The target was a cytochrome c domain-containing protein.

Target sequence: MKIFAVSRMAGMLLLGAAGACWAGEPDSQLLEKGKVLFTTEAVPACAICHALKDAGAVGEIGPDLDELKPDAERIKKVLHEGMGAMPSFADTLDEEAMDAIAAYVVHATGGGQ

Starting antibody Fv, with heavy (H:) and light (L:) chains each numbered sequentially: VH: QVQLQESGPGLVKPSETLSLTCTVSGFSPSSFAVHWVRQAPGKGLEWLGVIESDDETYYNTPFTSRLTISVDTSKNQFSLKLSSVTAADTAVYYCARSKHNYFDHWGQGTLVTVSS VL: EIVLTQSPDFQSVTPKEKVTITCRASQSVDGFLHWYQQKPDQSPKLLIKHASILASGIPSRFSGSGSGTDFTLTINSLEAEDAATYYCQQLAYFPYTFGQGTKLEIK

This is the structural model for those sequences.
């Protein structure tokens, strides 16, 4: 993967540019959007099938997300493709919505760590 | 305490329909999926199909024309019917509950022999 | 259909040794792979869920690892009661499938 090297040479102290590579906390608006989608607005709502303590979700059909602790890439893949009895959401959720759900689930479970 | 128990005739004649019941307790049949799995003597496990909590069924490809899985929630019973059986259908038949995308409880199994 | 190929088919092992059983999927199942133990004349019992999570009541000498297509079940110090047949299973895509099984016997 190519590093985004700002062409500010060594003297510009690329230390500020190194900070741009930090994985920051997700935006709180993104997390709230993800939580609302998870609990109510996705069709079907994720909470119907999945357990996730932060959401008050107690679904027993799909994986318990607090146990599974999936990373964002895994969440988005299954949202796009579906898996087994889990439907694809490709026709009903846009990329921003999928990003929001993934960010929320990762944040709520500590996934990807 | 979650329990599943298979029952039915141990002997079925070729070309007839194999009919089994899985009686469950300790959970609501309407809240969990139940799968059927079989194991020919000395062989491995073969997934036959599932009935989901919304009554949708999915069958393994070789069985789509012969297999019916159903549920009677008032009796806490799942049923399997496999039509036009041959000796190749001789196996121990299991029902299993899935929870969180794994089989957490299995029945004890029942042997069905297909023989003249 | 996703084919799960286990290795080895059979292994005779000495108690207290480490045992490794592999399961290879013909295409990615992500982490939706489970391991079951079946002792003679018994129903299968859940051993490892989601590739690496120990099922309730299972001794800590059992562990699992892997994702995607390559998975491993490990028994770190084999005990006599571990003589059984072990199956991997994928629940990622219909039709759901099992590996062909790995039979462990004690020397």
């Amino acid at each position: 993967m190519k590093i985004f090297a700002v062409s500010r040479m060594a003297g510009m102290l690329l230390l500020g540019a190194a900070g741009a590579c930090w994985a920051g906390e997700p935006d709180s608006q993104l997390l709230e959007k993800g939580k609302v989608l998870f609990t109510t607005e996705a069709v079907p709502a994720c909470a119907i099938c999945h357990a996730l303590k932060d959401a008050g979700a107690v679904g027993e059909i799909g994986p318990d997300l607090d146990e599974l602790k999936p990373d964002a890439e895994r969440i988005k893949k299954v949202l796009h493709e579906g898996m087994g009895a889990m439907p694809s959401f490709a026709d009903t959720l846009d990329e921003e919505a999928m990003d929001a759900i993934a960010a929320y689930v990762v944040h709520a479970t500590g996934g990807g760590q | 305490q979650v329990q599943l128990q298979e029952s039915g005739p141990g002997l079925v004649k070729p070309s007839e329909t194999l009919s089994l019941t899985c009686t469950v307790s300790g959970f609501s049949p309407s809240s969990f999926a139940v799968h059927w799995v079989r194991q020919a003597p000395g062989k491995g496990l073969e997934w036959l199909g599932v009935i989901e909590s919304d009554d949708e069924t999915y069958y393994n490809t070789p069985f789509t024309s012969r297999l019916t899985i159903s549920v009677d929630t008032s009796k806490n019973q799942f049923s399997l019917k496999l039509s036009s059986v041959t000796a190749a259908d001789t196996a121990v038949y299991y029902c299993a509950r899935s929870k969180h995308n794994y089989f957490d409880h299995w029945g004890q199994g029942t042997l069905v022999t297909v023989s003249s | 259909e996703i084919v799960l190929t286990q290795s080895p088919d059979f292994q005779s092992v000495t108690p207290k040794e480490k045992v490794t059983i592999t399961c290879r999927a013909s295409q990615s199942v992500d982490g939706f792979l489970h391991w079951y133990q079946q002792k003679p004349d018994q129903s299968p019992k859940l051993l490892i869920k989601h590739a690496s999570i120990l099922a309730s009541g299972i001794p800590s000498r059992f562990s699992g690892s892997g994702s995607g297509t390559d998975f491993t079940l490990t028994i770190n110090s084999l005990e006599a009661e571990d003589a059984a047949t072990y199956y991997c299973q994928q629940l990622a895509y219909f039709p759901y499938t099992f590996g062909q099984g790995t039979k462990l016997e004690i020397k």

No binding was measured; all structures and outcomes here were computed predictions.

Step 1 changed L:Phe32 to Val, L:Tyr93 to Arg and L:Tyr96 to Leu. L:Phe32 had rested against target Pro63, Leu68, Arg74 and Met83, L:Tyr93 against Met83, and L:Tyr96 had grazed Gly84 and Ala85. The variant was predicted to stick about as well as the running best and was set aside. Valine kept only target Met83, leucine made no steady contact, and arginine formed a salt bridge with target Glu81. That bridge and new L:Asp30 contacts may have offset the lost packing.

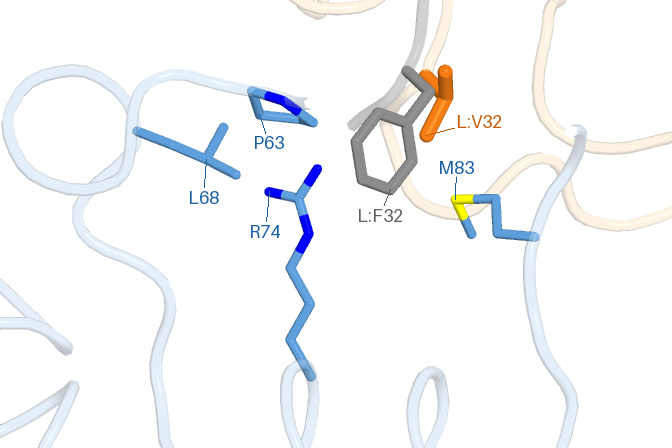
L:Phe32 to Val, old side chain gray and new orange, with target Pro63, Leu68, Arg74 and Met83 in blue. Each close-up shows one of several predicted models, with close polar atoms joined by dashes; the text follows the consensus of the predictions, so the two can differ.

Step 2 changed H:Tyr102 to Phe, L:Gly31 to Ser and L:Tyr96 to Leu. The originals had only brushed target Glu67, Arg74 and the Gly84–Ala85 pair, respectively. In modelled binding, this variant fell far below the running best. It had no reliable placement. The leucine had been tolerated in step 1, which suggested the other changes or their combination as the cause.

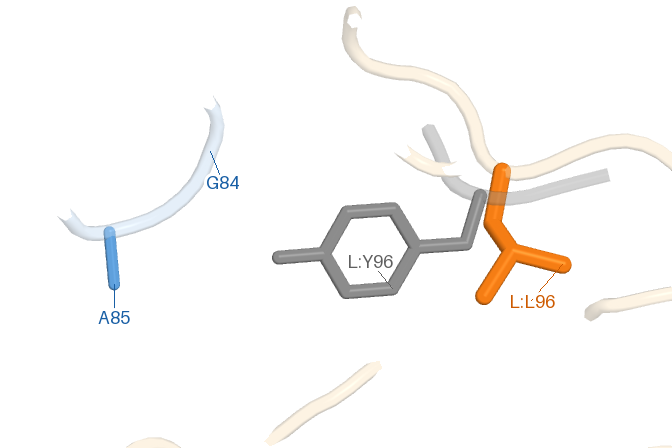
L:Tyr96 to Leu, with target Gly84 and Ala85.

Step 3 changed H:His100 to Tyr, L:Ile53 to Gln and L:Tyr96 to Trp. The CDR-H3 histidine had packed against target Glu60, Pro63 and Asp64 and hydrogen-bonded to the Glu60 and Gly62 backbone. L:Ile53 had touched target Glu67, and L:Tyr96 had skimmed Gly84 and Ala85. The variant was predicted to be much the weaker binder. Its position was uncertain; tyrosine may have been too large for the histidine's site.

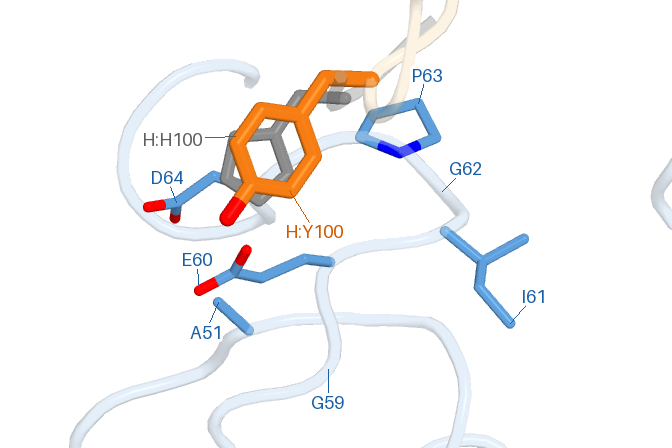
H:His100 to Tyr, with target Gly59 through Asp64.

Step 4 changed H:Glu52 to Asn and L:His50 to Gly. The glutamate had grazed target Ala85, and the histidine had lain against target Pro63 and Leu68. The result was a predicted affinity loss. No dependable pose emerged, but removing the ring plausibly left those nonpolar residues uncovered.

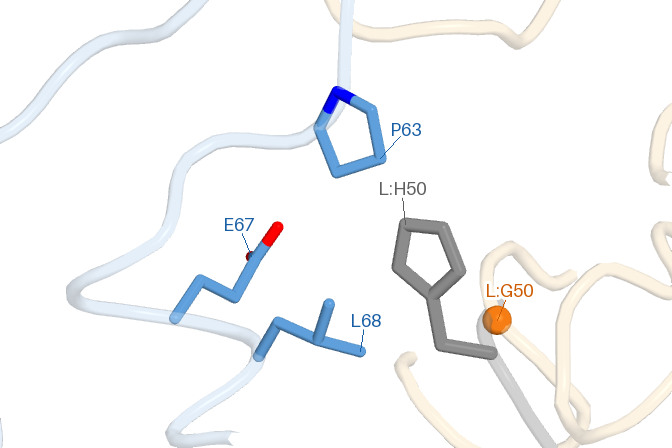
L:His50 to Gly, with target Pro63, Glu67 and Leu68.

Step 5 changed L:Asp30 to Tyr, L:Lys49 to His and L:His50 to Met. The first two had formed salt bridges with target Lys77 and Glu67, respectively, while the third had covered Pro63 and Leu68. Incorporating these sharply reduced predicted affinity. The binder could not be placed reliably, perhaps because both charge pairs were gone.

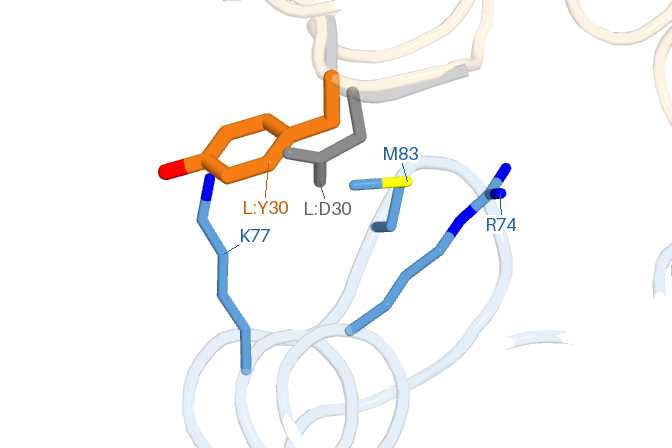
L:Asp30 to Tyr, overlaid on the earlier design's pose, with target Arg74, Lys77 and Met83.

Step 6 changed H:Glu52 to Asp, L:Tyr93 to Gly and L:Tyr96 to Phe. L:Tyr93 had leaned on target Met83; the others had made glancing contact around target Gly84 and Ala85. This binder was expected to stick far worse than the running best. Its pose was unresolved. Glycine may have loosened CDR-L3, though no change was isolated.

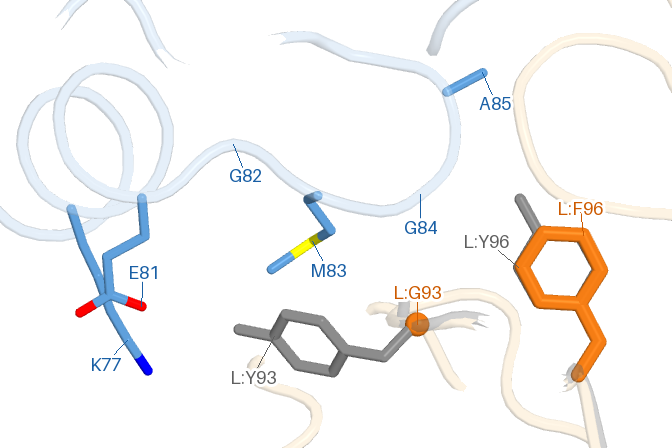
L:Tyr93 to Gly and L:Tyr96 to Phe, overlaid on the earlier design's pose, with target Glu81 through Ala85.

Step 7 changed H:Ser31 to Asn and H:Ala33 to Phe in CDR-H1. Serine had brushed target Ile61, and alanine had lacked steady contact. The variant outperformed the running best in predicted binding and replaced it. Asparagine still only brushed Ile61, while phenylalanine reached target Ile61 and Ala85, possibly adding useful hydrophobic packing.

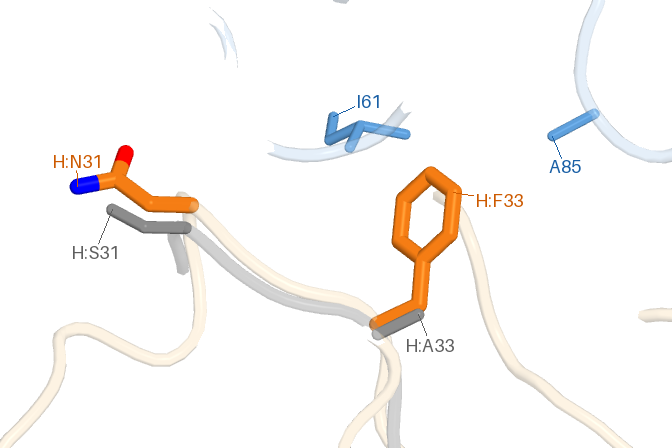
H:Ala33 to Phe and H:Ser31 to Asn, with target Ile61 and Ala85.

Step 8 changed H:Phe33 to Val, replacing the ring against target Ile61 and Ala85. The variant was computed to be neither clearly stronger nor weaker, so phenylalanine stayed. Valine made no steady contact, H:Lys99 lost its packing against target Glu60, and H:His100 lost a backbone hydrogen bond to target Ile61. These losses did not explain the tie, which cautioned against crediting step 7 to the ring alone.

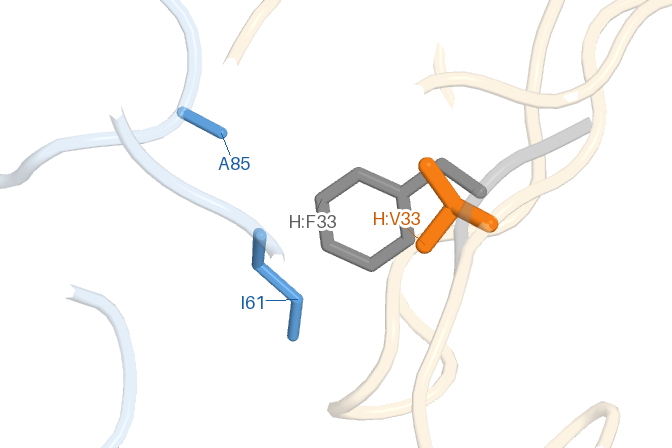
H:Phe33 to Val, with target Ile61 and Ala85.

Step 9 changed H:His100 to Lys, L:Phe32 to Tyr and L:Pro95 to Ser. Histidine had gripped the target's Glu60–Asp64 loop, phenylalanine had touched target Met83, and proline had lacked steady contact. A large loss of predicted affinity followed. No trustworthy pose remained; flexible lysine probably could not reproduce the histidine's packing and hydrogen bonding.

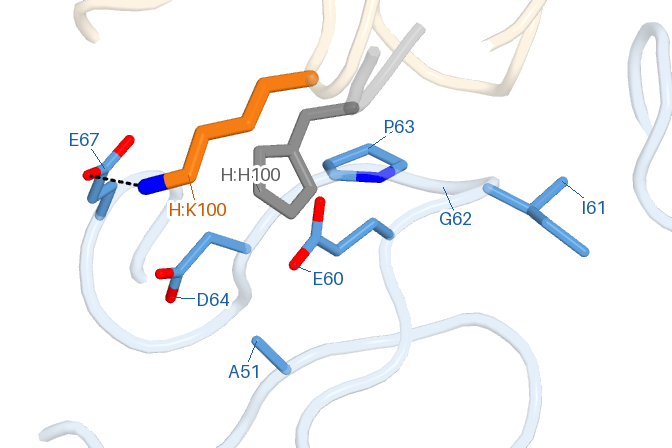
H:His100 to Lys, with target Glu60 through Asp64 and Glu67.

Step 10 changed H:His100 to Phe and L:Phe32 to His, at the same contacts with the target loop and Met83. Incorporating both greatly reduced computed affinity. Placement was again uncertain. Phenylalanine kept a ring but lacked hydrogen-bonding nitrogens, which may have mattered against the loop's backbone.

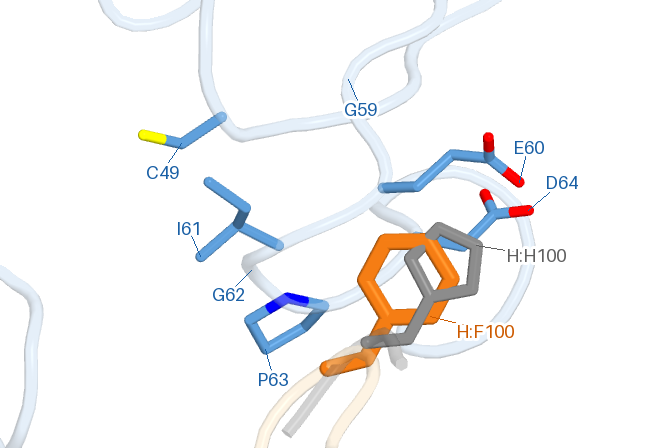
H:His100 to Phe, overlaid on the earlier design's pose, with target Gly59 through Asp64.

Step 11 changed H:Phe32 to His, where the ring had lain against target Glu60. This binder was predicted to stick better than the running best and was carried forward. Histidine kept the packing and added a hydrogen bond to Glu60, although H:His100 lost its backbone bond to target Ile61. This lone change suggested that a polar ring suited the carboxylate better.

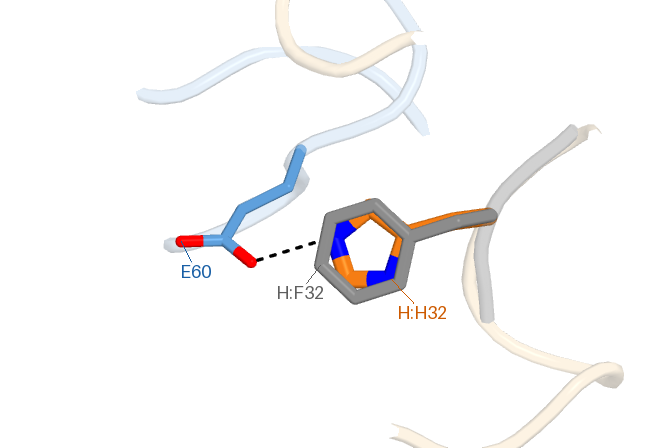
H:Phe32 to His, with target Glu60.

Step 12 changed H:Lys99 to Glu, L:Phe32 to Leu and L:Tyr96 to Phe. Lysine had formed a salt bridge with target Glu60, phenylalanine had contacted target Pro63, Arg74 and Met83, and tyrosine had met target Gly84. The variant badly underperformed the running best in modelled binding. It found no reliable pose, plausibly because the new glutamate repelled Glu60.

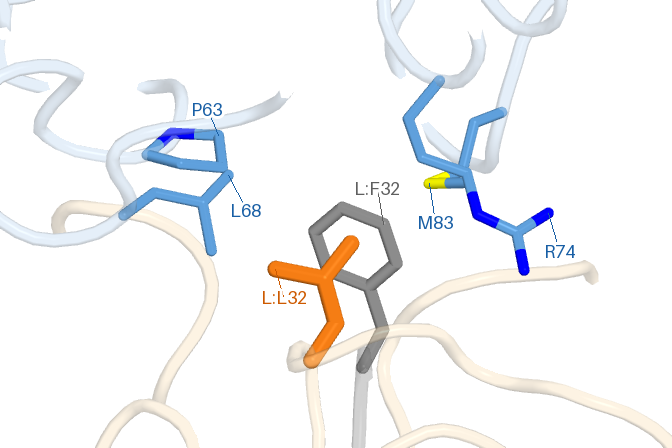
L:Phe32 to Leu, with target Pro63, Leu68, Arg74 and Met83.

Step 13 changed L:Phe32 to Pro, L:Ile53 to Leu and L:Ala92 to Gly. On the target, phenylalanine had touched Pro63, Arg74 and Met83, isoleucine had touched Glu67, and alanine had met Met83 and hydrogen-bonded to Gly84 through its backbone. The variant was the stronger predicted binder and became the running best. Proline kept Met83, leucine kept Glu67 and glycine kept the backbone bond. H:Phe33 gained packing against target Ala85 and L:Asp30 against target Lys77, though the aspartate also neared the like-charged Glu81. Smaller residues may have let the interface settle differently.

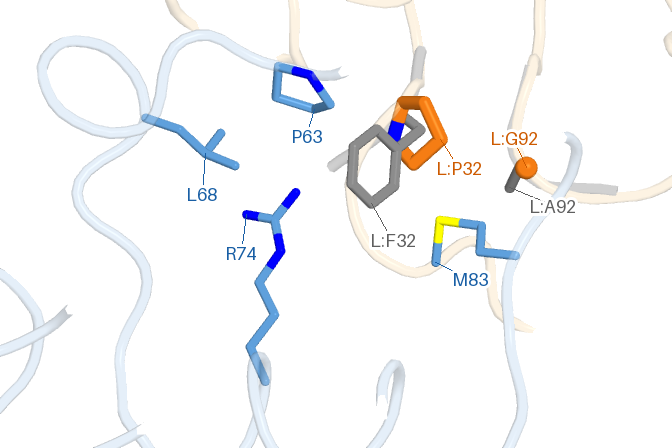
L:Phe32 to Pro and L:Ala92 to Gly, with target Pro63, Leu68, Arg74 and Met83.

Step 14 changed H:Glu52 to Gly, L:Asp30 to Phe and L:Phe94 to Asp. H:Glu52 had rested on target Ala85 and L:Phe94 on Gly84, while L:Asp30 had paired with target Lys77 and contacted Arg74 and Met83. The outcome was a steep predicted affinity loss. L:Phe30 lay against Lys77 and Met83, but the other new residues made no steady contact. Its packing apparently could not replace the salt bridge and the other lost contacts.

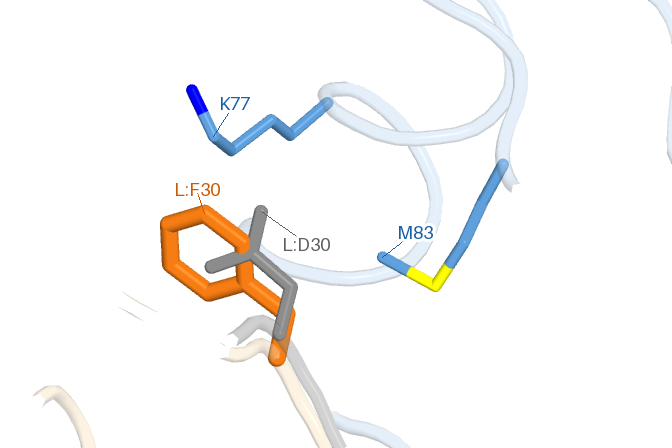
L:Asp30 to Phe, with target Lys77 and Met83.

Step 15 changed H:Pro29 to Leu, H:Glu52 to Ile and L:Ser52 to Asn. Only the glutamate had made steady contact, with target Ala85. Incorporating these boosted predicted affinity, and all were kept. Isoleucine merely grazed Ala85 and the other two stayed off the target, but H:Asn31 now packed against target Gly59 and Glu60 and hydrogen-bonded to the Glu60 backbone. Replacing the nearby proline may have let CDR-H1 shift.

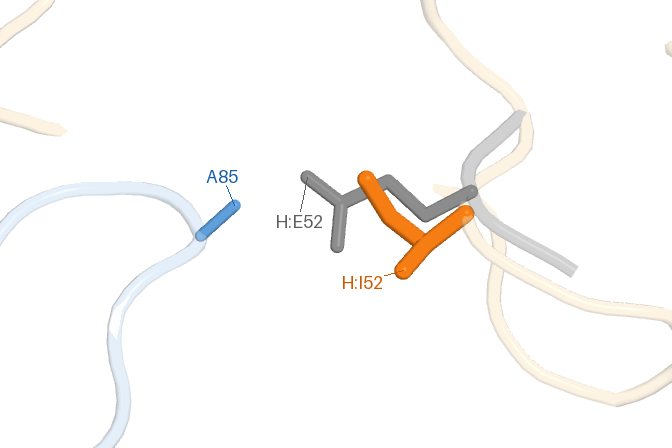
H:Glu52 to Ile, with target Ala85.

Step 16 changed H:Tyr102 to His, where tyrosine had skimmed target Glu67. This binder was expected to stick about as well as the running best and was not adopted. Histidine made no steady contact, suggesting that the light touch had contributed little.

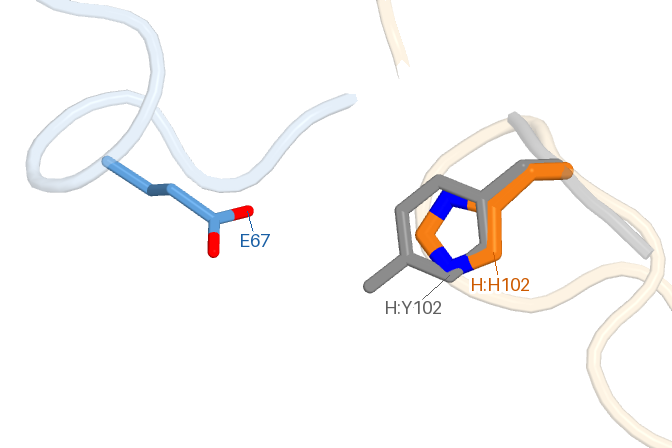
H:Tyr102 to His, with target Glu67.

Step 17 changed H:Asn101 to Ile, L:Asp30 to Tyr and L:Phe94 to Glu. Asparagine had shared a backbone hydrogen bond with target Ile61 and touched Pro63, aspartate had paired with target Lys77, and phenylalanine had covered target Gly84. The variant fell far short of the running best in predicted binding. Isoleucine kept only Pro63, tyrosine lay against target Arg74, Lys77 and Met83, and glutamate scarcely reached Gly84. L:Tyr93 gained target Met83, while H:Phe33 lost Ala85. The lost polar bonds and packing probably outweighed the new contacts.

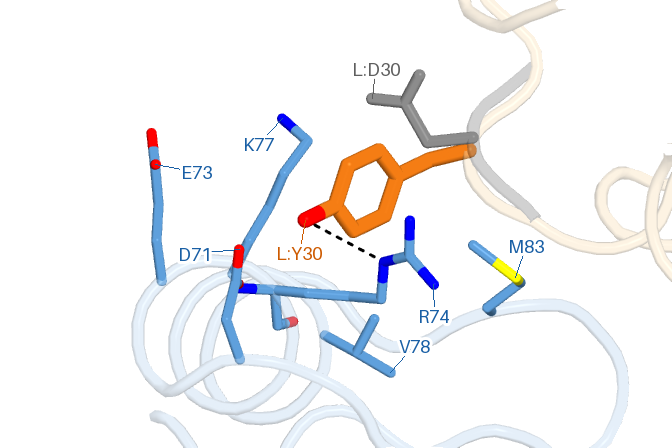
L:Asp30 to Tyr, with target Arg74, Lys77 and Met83.

The overall best came from step 15 and also carried the changes of steps 7, 11 and 13. It was predicted to bind far better than the start.

Final sequence: VH: QVQLQESGPGLVKPSETLSLTCTVSGFSLSNHFVHWVRQAPGKGLEWLGVIISDDETYYNTPFTSRLTISVDTSKNQFSLKLSSVTAADTAVYYCARSKHNYFDHWGQGTLVTVSS VL: EIVLTQSPDFQSVTPKEKVTITCRASQSVDGPLHWYQQKPDQSPKLLIKHANLLASGIPSRFSGSGSGTDFTLTINSLEAEDAATYYCQQLGYFPYTFGQGTKLEIK

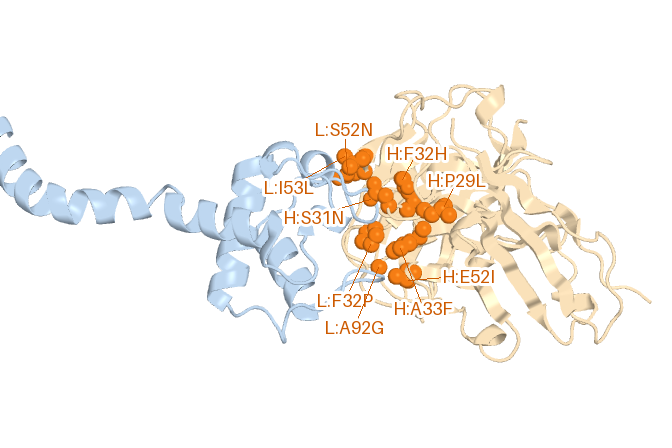
The final complex, target pale blue and binder pale orange, with side chains that differ from the start as orange spheres.

The predictions favored polar side chains along the target's Gly59–Asp64 loop: hydrogen bonding from H:Asn31, H:His32 and H:His100, positive charge at H:Lys99, and a backbone bond from H:Asn101. They also favored complementary charges at L:Asp30 and L:Lys49, facing target Lys77 and Glu67. Rings at L:His50, L:Phe94 and L:Tyr96 covered target Pro63, Leu68 and Gly84, while small residues sufficed at L:32 and L:92, and either Phe or Val served at H:33. They disfavored variants that replaced H:His100 or L:His50, broke those salt bridges or put an acid at L:94, although each such change was tested only alongside others.